# An antibody Fv against a Rieske protein

The target is the Rieske (2Fe-2S) protein of an Acidobacteriota bacterium: MFMRFFFPRALFEPSTICDLGPPSDYLLGVSDRFKQKCRIYVVREPTRIFAIFAKCTHLGCTPDWKPSENKFKCPCHGSGYTPEGINFEGPAPRPMDRAHIEIDSSGRMIADTSRLYSWYKSQGGKDEFEEPGAYIQV

The starting Fv, numbered sequentially along each chain: VH: EVQLQQSGAELVKPGASVKLSCKASGYTSDYVNIHWVKQRPGRGLEWIGRILPLDGDTKYNLKFKSKATLTVDKPSSTAYMQLSSLTSEDSAVYYCARGTTGDPKAIAYWGQGTTLTVSS VL: QAVVTQESALTTSPGETVTLTCRSSTGAITEDHNVNWVQEKPRHLFTGLIGGTSNRLPGVPARFSGSLIGNKAALTITGAQTEDEAIYFCALWYGDHTVFGGGTKLTVL

Folding the sequences together gives this model.
């Protein structure tokens, strides 16, 4: 009588898991390679790699990486962030969150945007960016 | 440890201009905001403005926009404030202050202050 | 221009918890105001305590905390020390400029 087509639920839910490839694929600095696919900027420093979740902490717009200006710039209200995602300009109240990142058994970096590390000083001043899973040691 | 060293006391005549300096030692960052603040005896603090070394961007308290000009020399890690058309109302102690790498917008580290006296 | 209002003076005792407040003439204080708290000790010794409403700045003792309470910003000293006797200023960002409060003289007896 009344028949509904079954639509696979997995096709309509965005993946939170992002395969970033091996650390050797990344030069020092900011990579926007996975911005569109995963909403992630990958940042390589001399001794670590971390994944910035590209969501402005003001009202949730996606900041753009501006290599000639050496900053992230949010198009909505003009928030500016350092290459490390630290708010230095505009209305954003805190650094951008970082996604969980780990190396799998084959040496590839795997990010998980369902697990975010945040800068929350009001809860005793903890800096979650130094917690296990907030970066990869290289 | 960051230290801010400001230029020495100034005694100037009305109508003149003066340029105050603020030199940072230790770790510096182009993203750290540099603030300038005025303090008069028995009065509170007045924010004059701030400059970003990254691109020289400035914000001014409207009260000081025609009085103060902020600049920065990145190679020497020195910020400057020029005050023009001086009057006795400009006699005050002037401070520079800067943020930290973890909180670049903060008014965290303060210089020792520069006393400006405008007198005929 | 906005007026930022603080208590003119407060008295506490060593070991007590004291809360200093900061109010904006424009309405409720929010995270967008980027509240800073600054301490002035004798001979113009200025030290930043709190940035970004609640971010304790480097070297600042854990007894200092910043928060929003109702429509105000607050600086709380949990277990006040005699060396905390000072003048405390709040500073609020209004989108293109900063305004300091008048300062609170804290006496610790």
């Amino acid at each position: 009588m009344f028949m509904r087509f079954f639509f696979p639920r997995a096709l309509f839910e965005p993946s939170t898991i992002c395969d970033l490839g091996p650390p050797s694929d990344y030069l020092l600095g900011v990579s926007d390679r996975f911005k569109q696919k995963c909403r992630i900027y990958v940042v390589r420093e001399p001794t670590r790699i971390f994944a910035i979740f590209a969501k402005c902490t003001h009202l949730g717009c996606t900041p753009d990486w501006k290599p000639s200006e050496n900053k992230f710039k949010c198009p909505c209200h003009g928030s500016g962030y350092t290459p490390e995602g630290i708010n230095f300009e505009g209305p954003a109240p805190r650094p951008m969150d970082r996604a969980h990142i780990e190396i799998d058994s084959s040496g590839r970096m795997i990010a998980d945007t369902s697990r975010l590390y945040s800068w929350y000083k009001s809860q005793g001043g903890k800096d979650e960016f130094e917690e296990p899973g907030a970066y990869i040691q290289v | 440890e960051v230290q801010l060293q400001q230029s020495g006391a100034e005694l100037v005549k009305p109508g003149a201009s003066v340029k105050l300096s603020c030199k940072a030692s230790g770790y510096t960052s182009d993203y750290v905001n540099i603030h300038w603040v005025k303090q008069r005896p028995g009065r509170g603090l007045e924010w004059i403005g701030r400059i970003l070394p990254l691109d020289g961007d400035t914000k001014y308290n409207l009260k000081f926009k025609s009085k103060a000009t902020l600049t920065v020399d990145k190679p020497s890690s020195t910020a400057y404030m020029q005050l023009s058309s001086l009057t006795s109302e400009d006699s005050a102690v002037y401070y520079c202050a800067r943020g930290t790498t973890g909180d670049p917008k903060a008014i965290a580290y303060w210089g020792q202050g520069t006393t400006l006296t405008v007198s005929s | 221009q906005a007026v930022v209002t603080q208590e003119s003076a407060l008295t506490t005792s060593p070991g007590e918890t004291v809360t200093l407040t900061c109010r904006s003439s424009t309405g409720a204080i929010t995270e967008d105001h980027n509240v800073n708290w600054v301490q002035e000790k004798p001979r113009h010794l200025f030290t930043g305590l709190i940035g970004g409403t609640s971010n304790r700045l480097p070297g600042v003792p854990a007894r200092f905390s910043g928060s929003l309470i109702g429509n105000k910003a607050a600086l709380t000293i949990t277990g006040a020390q005699t060396e905390d006797e000072a003048i405390y200023f709040c500073a609020l960002w209004y989108g293109d400029h900063t305004v300091f409060g008048g300062g609170t003289k804290l006496t610790v007896l």

All structures and binding effects here are computed predictions, not measurements.

## The heavy chain around target F88

Consider heavy N33T+D57G with light D32S+S54T. Heavy N33 hydrogen-bonds to the target's F88 backbone, and heavy D57 lies near like-charged target E89. Light D32 bonds to target H58, and light S54 grazes target K121. Predicted affinity falls. Both hydrogen bonds disappear, probably outweighing any relief of charge repulsion.

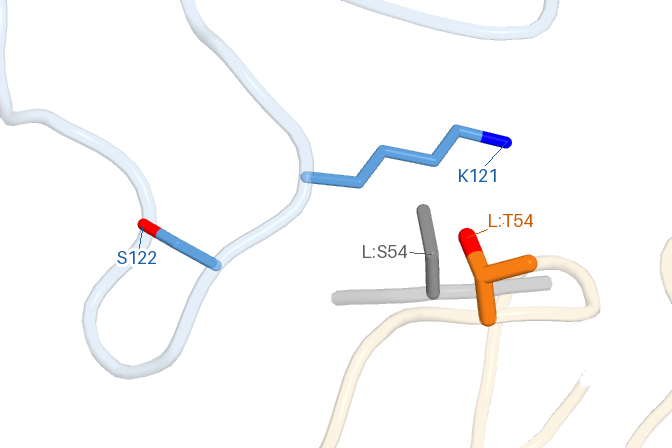
Light S54T near target K121 and S122, with the old side chain gray, the new one orange and the target blue. Here and below, any dashes link polar atoms that lie close in one sampled model; the text follows the consensus of the predictions, so the two can differ.

The heavy N33S+L52I+P104K mutant also comes from the starting parent, where heavy L52 rests on target F88 and E89, and heavy P104 on target I86 and F88. It is predicted to be a much weaker binder. No reliable pose emerges, but a charged lysine plausibly suits this nonpolar patch poorly.

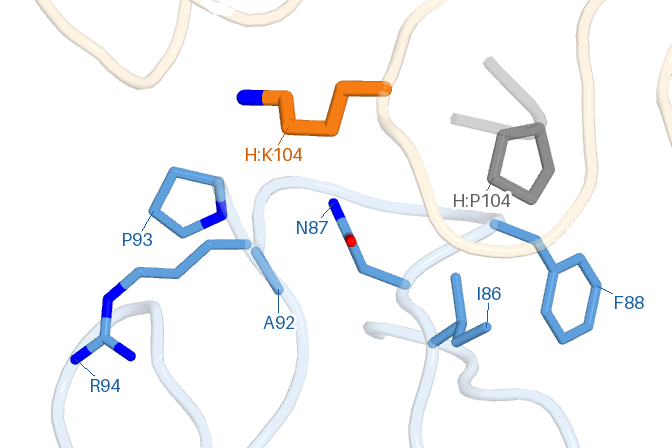
Heavy P104K, overlaid on the parent's pose, near target I86 and F88.

Heavy Y31 bonds to the side chain and backbone of target N70 and lies against target T82, P83 and F88. Heavy L54 also covers F88, while light N55 has no steady partner. With heavy Y31S+N33L+L54D and light N55E, the modelled grip is far worse. The pose is uncertain, though stripping nonpolar cover from F88 is a likely cost.

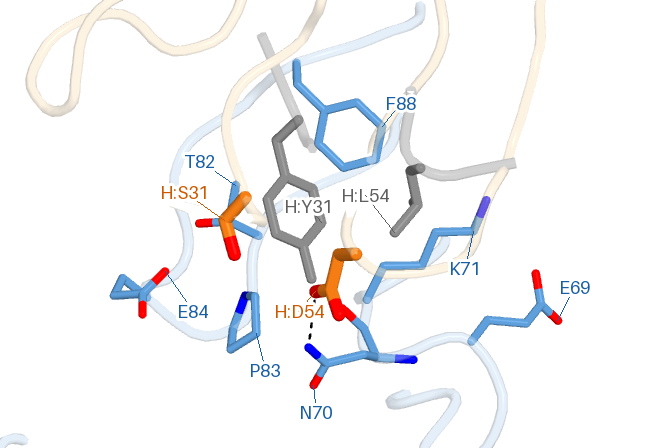
Heavy Y31S+L54D near target N70, T82, P83 and F88.

Heavy L52W+P104V+K105Y with light D32S alters three neighbors of target F88 and the partner of target H58. Heavy K105 also touches target E89 and bonds to the backbone of target G90 and A92. The combination sharply reduces predicted affinity. No dependable pose results; the aromatics may be too bulky, and tyrosine is unlikely to reproduce lysine's bonds.

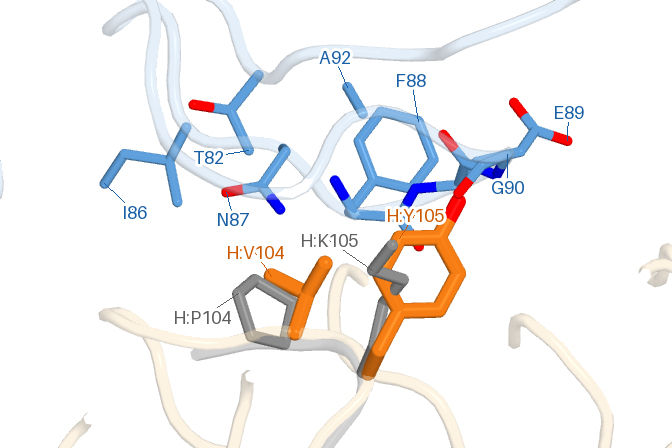
Heavy K105Y+P104V, overlaid on the parent's pose, near target I86, F88, E89 and G90.

Heavy L52I+T101K+G102S changes the leucine on target F88 and E89, plus two residues that skim target I86, with heavy G102 also brushing target W119. It is likely an improvement. Heavy I52 keeps both contacts, heavy K101 remains peripheral, and heavy S102 settles against W119. That added packing may explain the gain, although no mutation is isolated. This mutant becomes the parent.

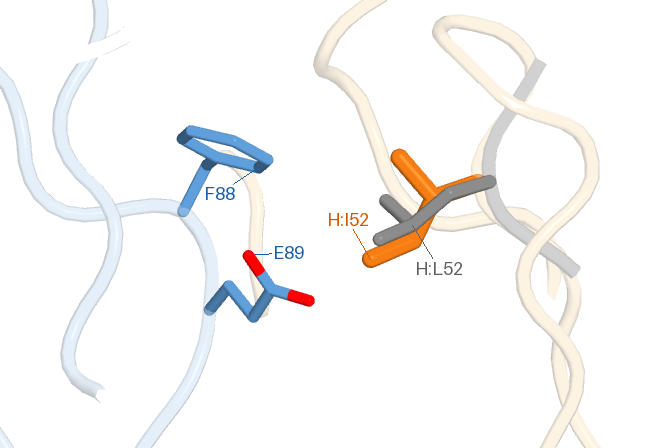
Heavy L52I beside target F88 and E89.

Consider heavy N33L+D55N with light G52N. Heavy N33 holds the target's F88 backbone, while heavy D55 and light G52 graze target K71 and K121, respectively. Predicted affinity is lower than the parent's. Light N52 gains a bond to the target's P93 backbone, but leucine cannot replace asparagine's bond, and bonds to target A92 and H58 also vanish, probably a poor trade.

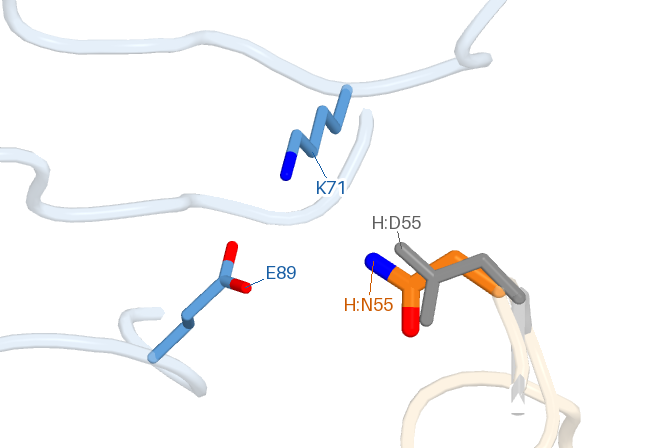
Heavy D55N near target K71 and E89.

## CDR-H3, CDR-L3 and the target's G90 loop

The next mutant combines heavy K105Q with light H33D+W93R. Of the old residues, only the lysine has steady contacts, including its bonds to target G90 and A92. Predicted binding is neither stronger nor weaker. Heavy Q105 bonds to target N87 and G90, while light R93 donates hydrogen bonds to the G90 and A92 backbone, apparently sharing lysine's job. Light D32 loses target H58.

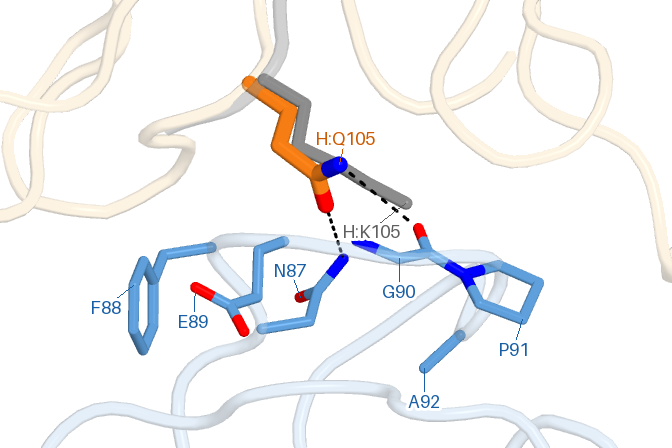
Heavy K105Q beside target N87, F88, E89 and G90.

With heavy K105Q and light W93R+T98W, where light T98 has no steady partner, the modelled grip is again about the same. Light R93 bonds to the backbone of target G90 and P91, and light W98 finds no lasting contact. The glutamine and arginine pair seems to substitute for lysine without surpassing it.

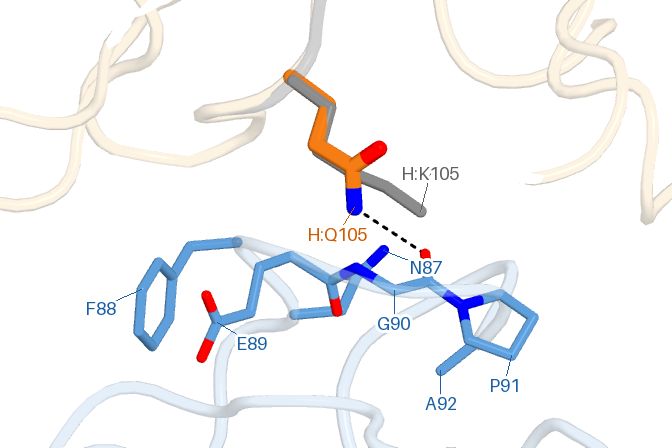
Heavy K105Q beside target F88, E89, G90 and P91.

Heavy I52L+K101S+S102P+D103S replaces the parent's contacts with target F88 and E89 (heavy I52), I86 (heavy K101, faintly) and W119 (heavy S102), along with an unengaged aspartate. The set reduces predicted affinity. Heavy L52 misses E89, and heavy P102 and S103 only brush W119, so thinner packing is the likely cause.

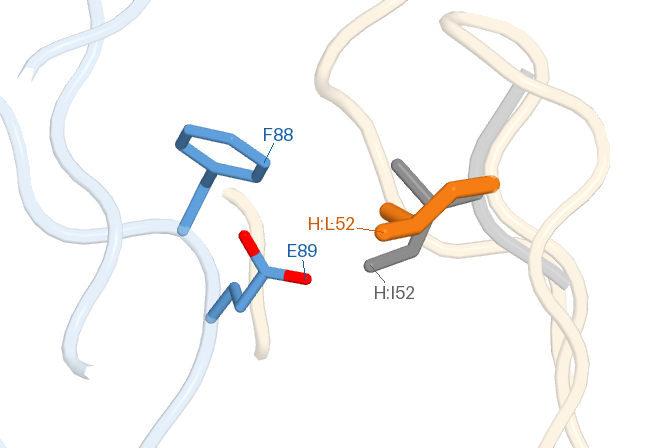
Heavy I52L beside target F88 and E89.

In heavy D103L+K105Q with light W93R+Y94D, only the lysine starts with steady contacts, along target F88 to A92. The mutant is likely an improvement. Heavy L103 lies against target W119, heavy Q105 stays on F88 and E89, and light R93 bonds to target G90 and rests on P91.

Since the glutamine and arginine pair appeared in two neutral mutants, leucine meeting the nonpolar tryptophan ring is the probable gain. Light D94 has no steady contact but cannot be excluded. All four mutations carry forward into the new parent.

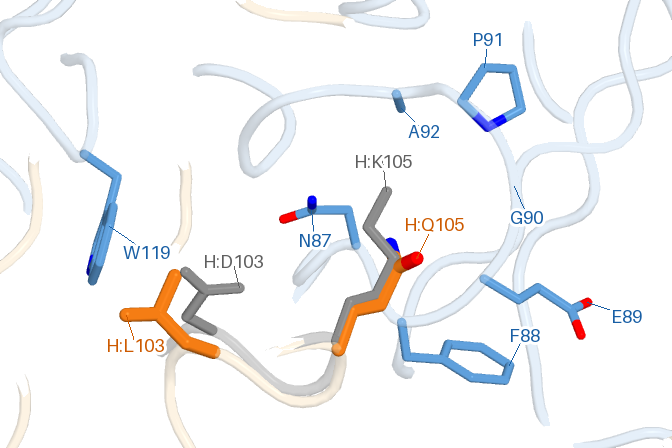
Heavy K105Q+D103L with target F88, E89, G90 and W119.

## Heavy 31 and the surrounding loops

Consider heavy Y31L+R50K with light S54Y. Heavy Y31 bonds to target N70, while heavy R50 and light S54 skim target E89 and S122, respectively. Predicted affinity drops steeply. Heavy L31 keeps target T82 and F88 but loses N70 and P83, probably for want of tyrosine's reach and hydroxyl. Light Y54's new packing on target S122 and Q123 apparently cannot compensate.

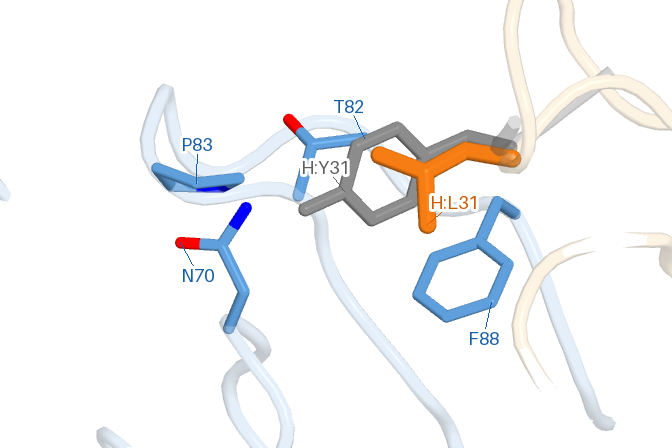
Heavy Y31L near target N70, T82, P83 and F88.

The heavy Y31V+K101Y, light N55I+R93Q mutant changes the partners of target N70, I86, W119 and G90, in that order. It is predicted to be the weaker binder. Heavy Y101 gains packing on target T82 and I86 and a bond to E84, and light I55 keeps W119. However, heavy V31 loses N70 and light Q93 leaves the G90 loop, losses that seem to dominate.

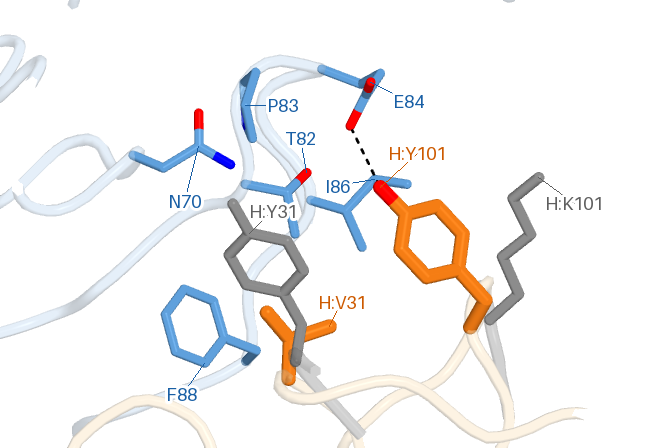
Heavy Y31V+K101Y near target N70, T82, E84, I86 and F88.

Heavy K101 skims target I86, heavy Q105 rests on target F88 and E89, and light R93 holds target G90. With heavy K101Y+Q105T and light R93W, the modelled grip is far worse. The pose shifts, and none of the new residues makes steady contact. Earlier parents tolerate light W93 alongside heavy K105, so the trouble may be having no long donor at either position.

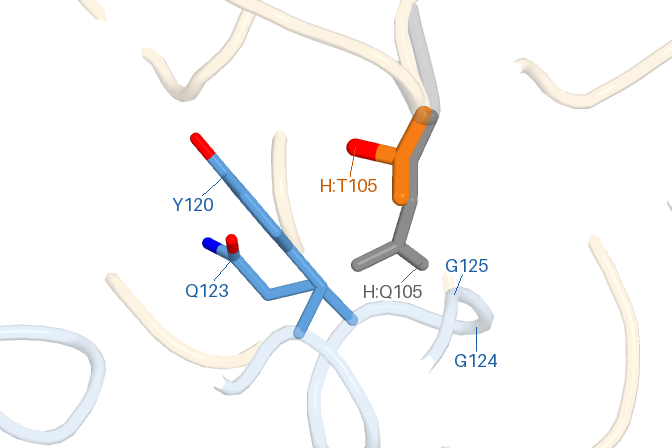
Heavy Q105T, with the parent overlaid on the mutant's pose, near target Y120, Q123, G124 and G125.

Heavy Y31W+P104V+Q105V alters three residues on target F88, which also contact target N70, I86 and E89, respectively. It greatly reduces predicted affinity. Heavy W31 packs broadly but makes no bond to N70, heavy V104 keeps proline's contacts, and heavy V105 misses E89. The light chain's bond to target H58 also goes. Nonpolar contact alone seems insufficient.

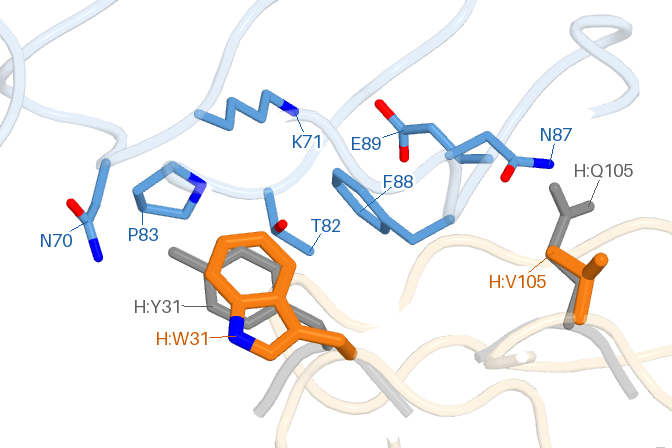
Heavy Y31W+Q105V near target N70, K71, F88 and E89.

Heavy Y31N+L54R with light E31R replaces the tyrosine on target N70, the leucine on target K71 and F88, and the glutamate on target P93. It is likely a major setback. No pose is trustworthy, but asparagine may be too short, and arginine would bring positive charge beside K71.

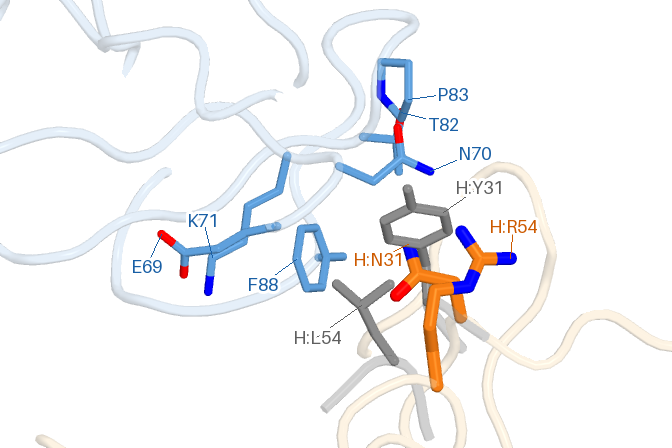
Heavy L54R+Y31N, overlaid on the parent's pose, near target N70, K71 and F88.

Consider heavy I52L+S102D with light R93W+D94T. The first three old residues touch target F88 and E89, W119, and G90 and P91, respectively; the last has no steady partner. Predicted affinity is lowered. Heavy D102 keeps W119, but heavy L52 misses E89 and light W93 disengages. Losing arginine's backbone bond is a likely cost.

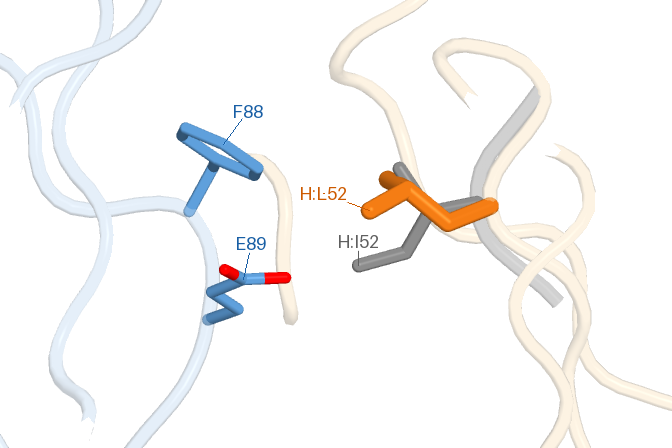
Heavy I52L next to target F88 and E89.

The heavy Y31W+S102G+Q105I mutant changes partners of target N70, W119 and E89, respectively. It is predicted to bind more weakly than the parent. Heavy W31 touches N70 without bonding, heavy G102 only brushes W119, and heavy I105 keeps just target F88. New light-chain bonds to the backbone of target G90 and P93 apparently fail to offset these losses and that of H58.

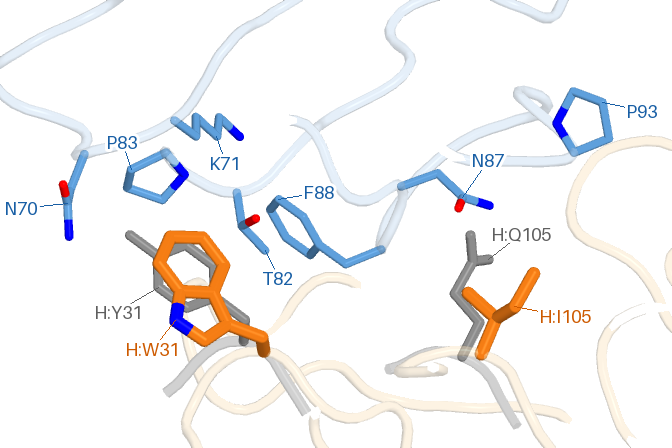
Heavy Y31W+Q105I near target N70, K71, F88 and P93.

## The whole interface

The best design carries heavy L52I+T101K+G102S+D103L+K105Q and light W93R+Y94D. Its interface is confidently modelled, and it is predicted to bind far better than the start.

Its sequence is: VH: EVQLQQSGAELVKPGASVKLSCKASGYTSDYVNIHWVKQRPGRGLEWIGRIIPLDGDTKYNLKFKSKATLTVDKPSSTAYMQLSSLTSEDSAVYYCARGTKSLPQAIAYWGQGTTLTVSS VL: QAVVTQESALTTSPGETVTLTCRSSTGAITEDHNVNWVQEKPRHLFTGLIGGTSNRLPGVPARFSGSLIGNKAALTITGAQTEDEAIYFCALRDGDHTVFGGGTKLTVL

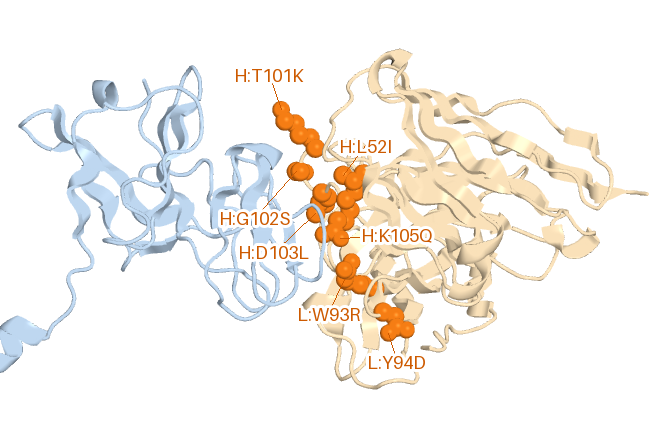
The final complex, with the target pale blue, the binder pale orange and the changed side chains as orange spheres.

Because mutations come in groups, each preference is an inference. The predictions favor enclosing target F88 with heavy Y31, I52, L54, P104 and Q105, while heavy N33 bonds to its backbone. Tyrosine suits heavy 31 because it both packs and hydrogen-bonds to target N70; every mutant replacing it fares worse.

Target W119 favors close packing, supplied by heavy S102, a nonpolar heavy L103 and light N55. The backbone around target G90 favors a long hydrogen-bond donor, either heavy K105 or light R93 paired with heavy Q105. At the edges, heavy D55 forms a salt bridge with target K71, and light D32 bonds to target H58, a bond often lost in weaker mutants.

The predictions argue against trading these hydrogen bonds for nonpolar bulk, leaving the G90 loop without a donor, or putting charged residues at heavy 54 or 104 beside target F88.